# Fitting a minibinder to an orotidine 5'-phosphate decarboxylase domain

A leucine sits on a helix of our target, about a turn beyond a pair of lysines, putting oily surface right beside charge. What should a binder place against it? The target is an orotidine 5'-phosphate decarboxylase domain-containing protein, and the design is a 79-residue minibinder.

Target: MNMFEREHGIIVACDVAIEKLEELVEKTYGIEGIVGYKIGANLAIEYGLKNIANEIKKYGLPIIYDHQKAGTDIPRMGEIFAKACKSAGMNAVIIFPQAGPNSEVAFIEAIKKYGMTPMVGGEMTHEAYLMEGGGFIRDDAPGEIYQIAVRNGVDYFILPGNKEEAIKKYHLLIANMMNEPKYCMPGIGKQGGEIERAFSILRGYNAYAIIGSSIYNSRDIEKSAKKFAEEAMKFE

Starting binder: MQKYLVLLWRKEIPPELEKKVIELLKEFSKDNGIVDSKEEAKEVAKEFAEFLKQQPDFSGFDITPDSFDIFLVPILEEY

The predicted pose of the binder on its target:
């Protein structure tokens, strides 16, 4: 089952001030190929996640919460976090559960328990995330995270859209463990990822680009969103 | 300890062949995607290199075991 209306599309990242949020959603929700909205932790902290959801839920597309470090807390916090997200009106929750497998399982189970869709990431888009590149995360940790997500019934995986070799690596891993993984990819646009490259690697599978400033900082929000949506829909 | 094996081709290839390599890797991994050691992973890379060289579209390429990066993920059945 797919939570989005299409197999390929754009998730708009709403990293804007609250007074700009409704304009952004109003200008984009009716564009073919725009499938949902991602709300970040900064907006939620400043204005309250429930207030944000109440502003945009009338437009009828899925609302995804990205706490930007969800899944890094101890296992028992999974239910508390999931309950709060559900109460706020979220449809899906992104987690990057590098705090370990017990936290990952607990957060996945809690998110599902409250009727939301878990979306699991393992590698972020910035430089020096993995030890190989000078970061603090073991090189095989994202692979372990994705494996555990598959075993616990996750269908949606966050891949770094600007890292082609990572997209290939994780796609090959995940697709060998399940039939219909679905991929959501930040890092397209300002961080150098391109829909054509990323979606070509994932041909035959549901793929969604998560795009922020290239849409909301453009001179013409509607035109920019439509351009990206058309690029994504070429893969249908 | 058993591990999932992912092979990644290092060399730049024409875009039309990149899709074919990904598809062949997925098919090959159905029977060859779990190994017990890095040494076994290297043997599997040799086998895939020979398999790929036998494909008509790849006969003009210098494909060796060193054409592939090896990525291993421990299997975690308890989770």
């Amino acid at each position: 089952m797919n939570m989005f209306e299409r197999e390929h599309g754009i998730i708009v990242a709403c990293d804007v001030a609250i007074e700009k949020l409704e304009e952004l959603v109003e200008k984009t929700y009716g564009i073919e190929g725009i499938v949902g909205y991602k709300i970040g932790a900064n907006l939620a902290i400043e204005y309250g996640l429930k207030n944000i959801a109440n502003e945009i839920k009338k437009y009828g597309l899925p609302i995804i919460y990205d706490h930007q470090k969800a899944g890094t807390d101890i296992p028992r916090m999974g239910e508390i976090f999931a309950k709060a997200c559900k109460s706020a009106g979220m449809n899906a929750v992104i987690i990057f559960p590098q705090a370990g497998p017990n936290s990952e399982v607990a957060f996945i189970e809690a998110i599902k328990k409250y009727g939301m869709t878990p979306m699991v990431g393992g590698e972020m888009t910035h430089e020096a995330y993995l030890m190989e590149g000078g970061g603090f995360i073991r090189d095989d940790a994202p692979g372990e995270i994705y494996q555990i997500a598959v075993r616990n019934g996750v269908d949606y995986f966050i891949l770094p859209g600007n890292k082609e070799e990572a997209i290939k690596k994780y796609h090959l891993l995940i697709a060998n463990m399940m039939n219909e993984p679905k991929y959501c990819m930040p890092g397209i646009g300002k961080q150098g990822g391109e829909i054509e490259r990323a979606f070509s690697i994932l041909r035959g599978y549901n793929a969604y680009a998560i795009i922020g400033s290239s849409i909301y900082n453009s001179r013409d929000i509607e035109k920019s969103a439509k351009k990206f949506a058309e690029e994504a829909m070429k893969f249908e | 300890m058993q591990k999932y094996l992912v092979l990644l081709w290092r060399k730049e290839i024409p875009p039309e062949l990149e899709k074919k390599v990904i598809e062949l890797l997925k098919e090959f991994s159905k029977d060859n995607g779990i190994v017990d050691s890095k040494e076994e992973a290297k043997e599997v890379a040799k086998e895939f290199a020979e398999f790929l060289k036998q494909q008509p579209d790849f006969s003009g390429f210098d494909i060796t075991p060193d054409s592939f990066d090896i990525f291993l993920v421990p299997i975690l059945e308890e989770y």

That leucine is Leu172. Every residue named here with a number above 100 is the target's, and the rest are the binder's. All structures and binding outcomes are computed, and none is measured. Each variant is made from the running best, initially the starting binder, and compared with it.

## I22S, F71M and V73S

Binder Ile22 rests against target Ile201, Phe71 against Asp140, Lys169 and Tyr170, and Val73 against Gly143, Glu144 and Leu173. Is predicted binding weaker or stronger with I22S, F71M and V73S?

Prediction: Far weaker. The binder cannot be placed reliably. Small polar serines plausibly remove needed hydrophobic surface, though no substitution is tested alone.

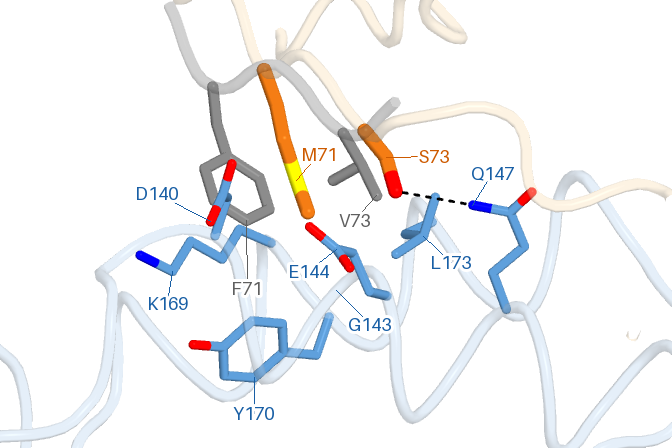
F71M and V73S near Asp140, Glu144, Lys169 and Leu173, with old side chains gray, new ones orange and target residues blue. Throughout, dashed lines are the polar contacts of just the one model drawn; some don't hold up in repeat predictions, and the text doesn't count them.

## L7V and E18W

Binder Leu7 grazes Leu172, while Glu18 forms a salt bridge with Lys168. Which way does modelled affinity move with L7V and E18W?

Prediction: It stays about level. The pose shifts, Val7 meets Leu172, and Trp18 skims Ser200 and Ile201. New packing, including Trp9 against Ile201, may offset the lost bridge.

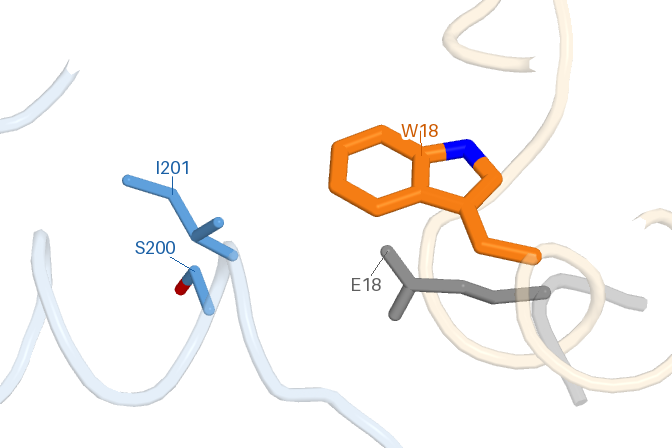
E18W beside target Ser200 and Ile201, with the old binder overlaid on the new pose.

## Y4V and K26L

Binder Tyr4 contacts Gln147, Leu173 and Met177 and hydrogen-bonds to Arg151; Lys26 hydrogen-bonds to Tyr205. What effect should we expect from Y4V and K26L?

Prediction: Essentially none. Val4 keeps only Leu173, while Leu26 lies against Leu172, Ala175 and Asn176, perhaps compensating for the missing hydrogen bonds.

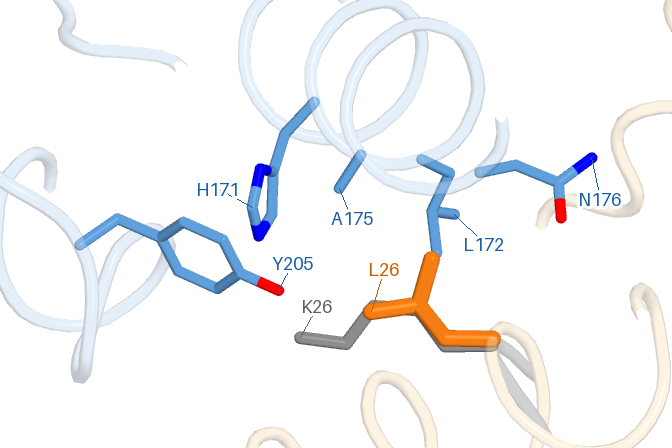
K26L among target Leu172, Ala175, Asn176 and Tyr205.

## K26V and S29N

On the binder's first helix, Lys26 bonds to Tyr205 and Ser29 hardly reaches Asn176. Do K26V and S29N leave predicted binding better or worse?

Prediction: Better, and this becomes the running best. Val26 meets Ala175, Asn29 settles against Asn176, and the Gly33 backbone hydrogen-bonds to Asn176. Together, the substitutions seem to seat this region more snugly.

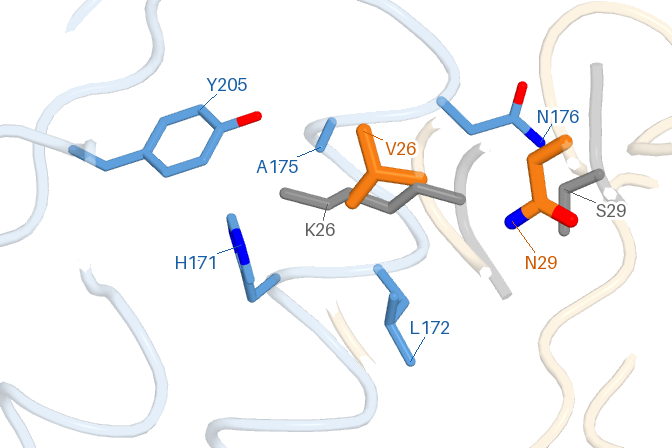
K26V and S29N near target Ala175, Asn176 and Tyr205.

## L5A, L8Y and L76I

Binder Leu5 brushes Asn176, and Leu8 contacts Lys168 and Lys169. Leu76 lies against Glu144, Gln147 and Ile148, its backbone bonding to Gln147 and Arg151. Would you expect L5A, L8Y and L76I to improve, impair or maintain binding?

Prediction: They likely impair it greatly. The pose shifts, Ala5 has no lasting contact, Tyr8 trades Lys169 for Leu172, and Ile76 loses the Gln147 bond. Branching next to the backbone might disturb that loop, but the strand substitutions could equally be responsible.

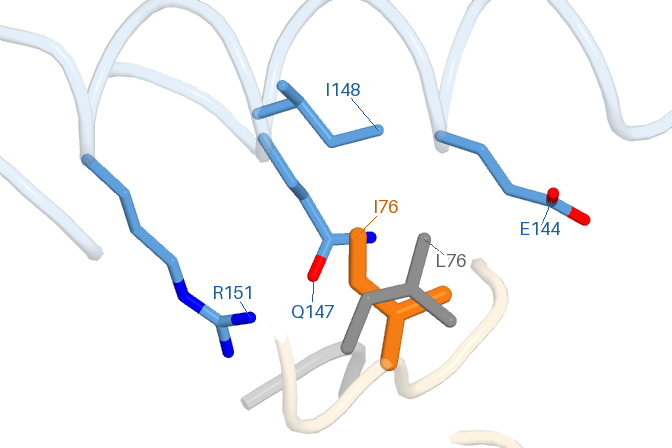
L76I beside target Glu144, Gln147, Ile148 and Arg151.

## R10L and F71Y

Binder Arg10 has no steady partner on the target, and Phe71, on the second strand, touches Lys169. Will R10L and F71Y let the modelled binder engage more strongly?

Prediction: Yes, far more strongly, and both are carried forward. Tyr71 hydrogen-bonds to Glu165 and contacts Lys168, Lys169 and Leu172. The pose shifts, bringing Leu7 onto Leu172, Leu173 and Asn176 as Tyr4 loses its packing. Tyrosine plausibly suits this spot by offering a ring to the lysines' hydrocarbon stems and a hydroxyl to the glutamate. Leu10 stays off the target but may contribute indirectly.

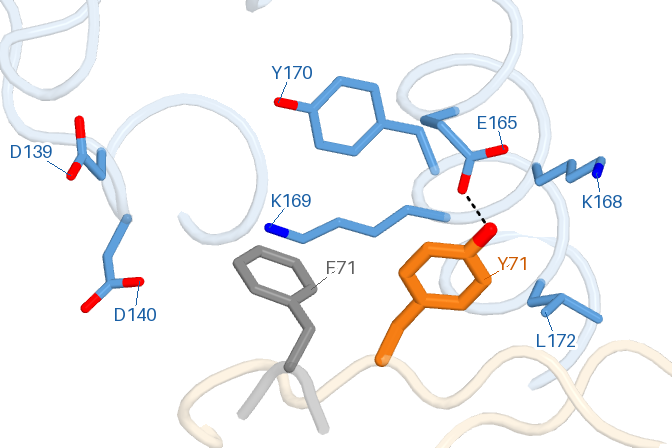
F71Y among target Glu165, Lys168, Lys169 and Leu172.

## D69E and L72P

Binder Asp69 pairs with Lys168 near the like-charged Glu165, and Leu72 grazes Lys169. Is computed binding weaker or stronger with D69E and L72P?

Prediction: Neither. Glu69 adds packing against Lys168 but keeps the same attraction and repulsion, probably preserving the balance. Pro72 makes no lasting contact.

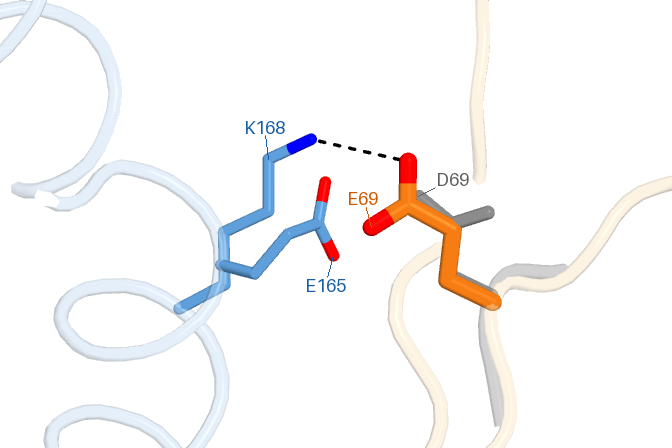
D69E beside target Glu165 and Lys168.

## E18W and Y79L

Binder Glu18 now pairs with Arg203. Tyr79 rests on Pro101 and Ile148, its backbone bonding to Asn152. Where does predicted affinity go with E18W and Y79L?

Prediction: Downward. Trp18 exchanges the salt bridge for contact with Ser200 and Ile201, and Leu79 disengages. Losing the terminal ring is a likely cause, since E18W is tolerated earlier, albeit in another setting.

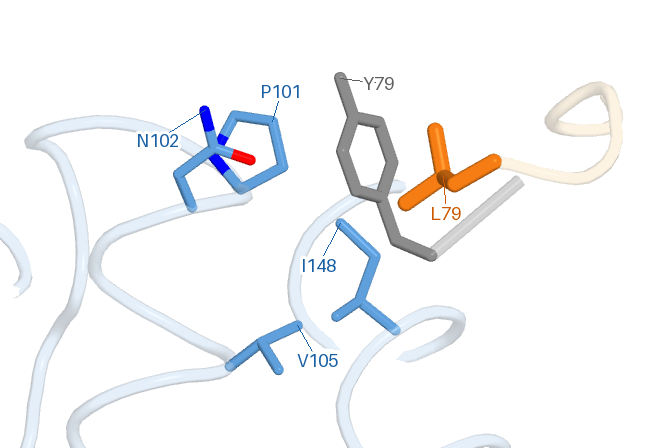
Y79L near target Pro101, Val105 and Ile148.

## P74R and L76Y

Binder Pro74 touches Asp140, Leu76 touches Glu144 and Ile148, and both backbones bond to Gln147. In brief, what is the expected effect of P74R and L76Y?

Prediction: Little or none. The backbone bonds survive, and Arg74 pairs with Glu144 but approaches the positive Arg138. Tyr76 reaches Pro101, while Tyr79 loses Pro101 and Asn152. Gains and losses appear to cancel.

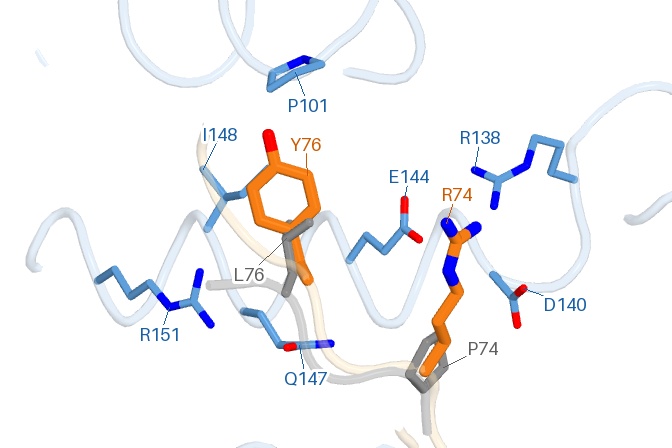
L76Y and P74R near target Pro101, Arg138, Glu144 and Gln147.

## Y71E and P74H

Binder Tyr71 bonds to Glu165 and lies against Lys168, Lys169 and Leu172; Pro74 touches Asp140. Is modelled binding better or worse after Y71E and P74H?

Prediction: Worse. In a shifted pose, Glu71 forms a salt bridge with Lys169 but loses the ring's other partners, and His74 keeps only the backbone bond to Gln147. A charge pair seems a poor replacement for that packing.

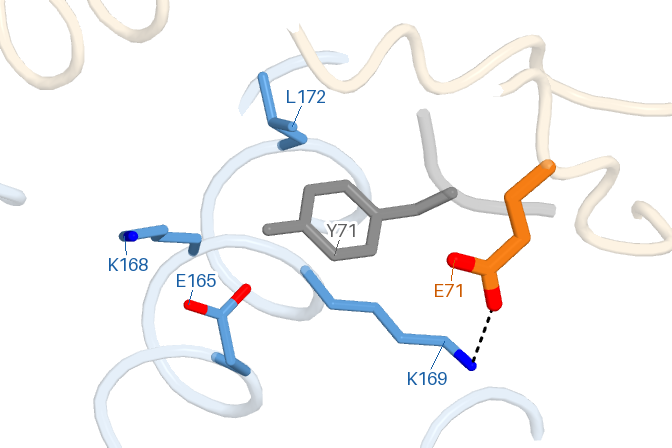
Y71E among target Glu165, Lys168, Lys169 and Leu172.

## E18Q, V26K and L72V

Binder Glu18 pairs with Arg203, Val26 touches Asn176, and Leu72 skims Lys169. By your estimate, do E18Q, V26K and L72V improve, impair or maintain binding?

Prediction: They likely improve it, and all join the running best. Gln18 hydrogen-bonds to the backbone of Ser200 and Ile201, Lys26 keeps Asn176 and bonds to Asn179, and Val72 has no steady contact. An amide can donate hydrogen bonds where a carboxylate cannot, and lysine reaches farther than valine; either may help.

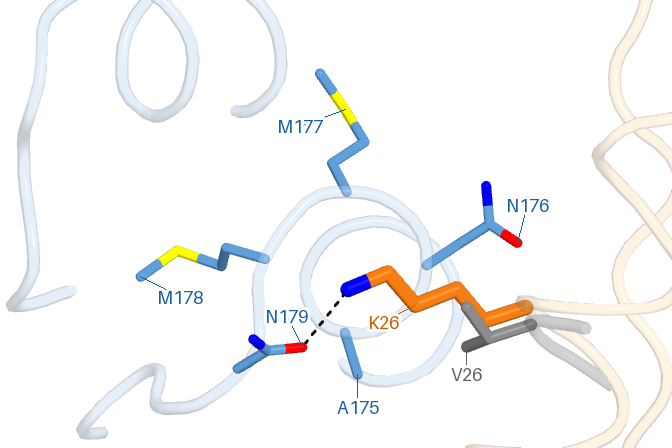
V26K beside target Asn176 and Asn179.

## L8W and K19R

Binder Leu8 brushes Leu172, while Lys19 lies along Gly204 and Tyr205 and bonds to the Gly204 backbone. Should we expect stronger engagement with L8W and K19R?

Prediction: No, weaker. Trp8 remains marginal, while Arg19 keeps lysine's contacts and adds a bond to the Asn179 backbone and a salt bridge with Glu180. The contacts do not explain the loss.

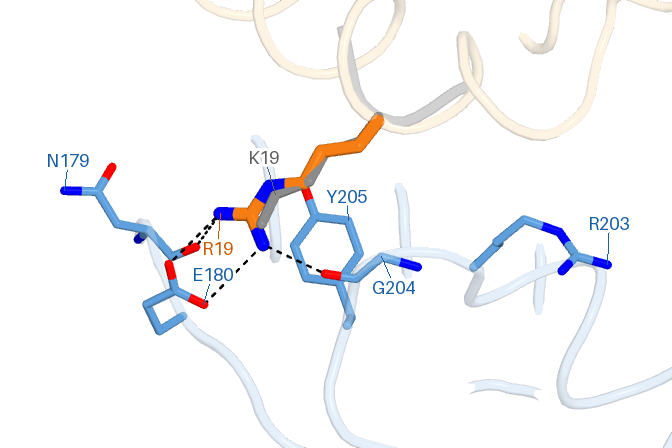
K19R near target Asn179, Glu180, Gly204 and Tyr205.

## Q18Y and I75L

Binder Gln18 bonds to the backbone of Ser200 and Ile201, and Ile75 scarcely meets Gln147 and Arg151. Do Q18Y and I75L make predicted binding weaker or stronger?

Prediction: Neither. Tyr18 rests against Ser200 and Ile201, Leu75 grazes Gln147, and Lys19 gains a bridge to Glu180. These contacts may stand in for the hydrogen bonds.

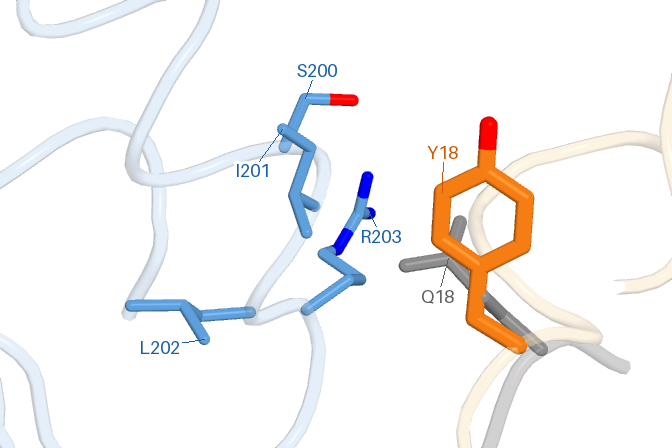
Q18Y beside target Ser200, Ile201 and Arg203.

## L7V, K19H and L76K

Binder Leu7 spans Leu172, Leu173 and Asn176, Lys19 bonds to Gly204, and Leu76 contacts Glu144 and Ile148. Which way does computed affinity move with L7V, K19H and L76K?

Prediction: Downward. Val7 retains only Leu172, His19 loses the hydrogen bond, and Lys76 pairs with Glu144 but leaves Ile148. Thinner hydrophobic coverage may outweigh the new salt bridge.

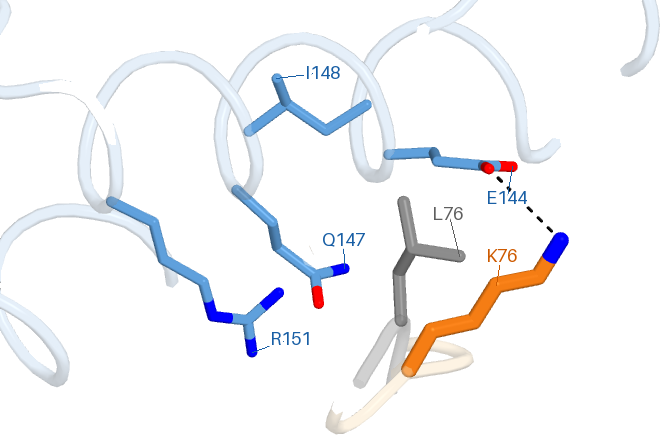
L76K beside target Glu144, Gln147, Ile148 and Arg151.

## W9R, I22H and K26Y

Binder Trp9 contacts Lys168, Leu172 and Ile201, Ile22 meets His171 and Leu172, and Lys26 touches Asn176 and bonds to Asn179. Do W9R, I22H and K26Y leave predicted binding better or worse?

Prediction: Far worse. Arg9 bonds to the Ile201 backbone but leaves Leu172, His22 bonds to His171, and Tyr26 trades Asn179 for Met177. Target Lys168 also loses Asp69 and Tyr71. Polar groups probably suit this oily patch poorly, though the effects cannot be separated.

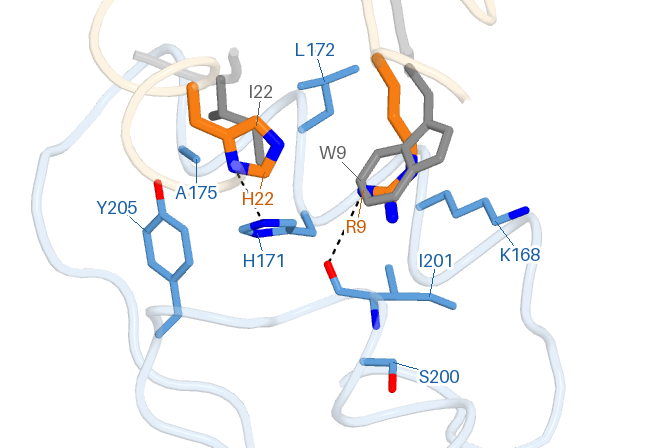
W9R and I22H among target Lys168, His171, Leu172 and Ile201.

## What this target asks of a binder

The overall best carries R10L, E18Q, S29N, F71Y and L72V, with position 26 back to lysine. It is predicted to bind far better than the start, with a confidently modelled interface.

Final binder: MQKYLVLLWLKEIPPELQKKVIELLKEFNKDNGIVDSKEEAKEVAKEFAEFLKQQPDFSGFDITPDSFDIYVVPILEEY

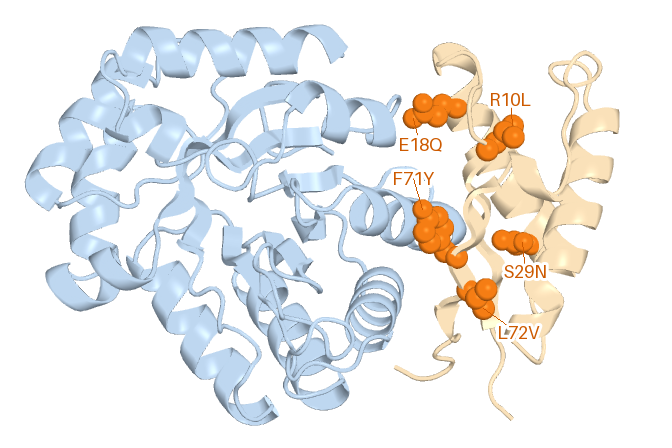
The final complex, with the target pale blue, the binder pale orange and side chains that differ from the start as orange spheres.

The predictions favor hydrophobic cover around target Leu172 and Leu173, supplied by binder Leu7, Trp9, Ile22 and Val73, with Tyr71 adding both a ring and a hydrogen bond to Glu165. At the rim they favor hydrogen-bond donors: Gln18 and Lys19 facing target backbone, Lys26 facing Asn179, and Asn29 facing Asn176. Position 18 also appears to accept a ring. The binder's tail contributes backbone bonds to Gln147, Arg151 and Asn152, with Leu76 and Tyr79 covering Ile148.

Since the substitutions come in groups, each preference is an inference. The predictions argue against making the hydrophobic center polar, removing the ring at 71 or 79, or giving up packing merely to gain a salt bridge.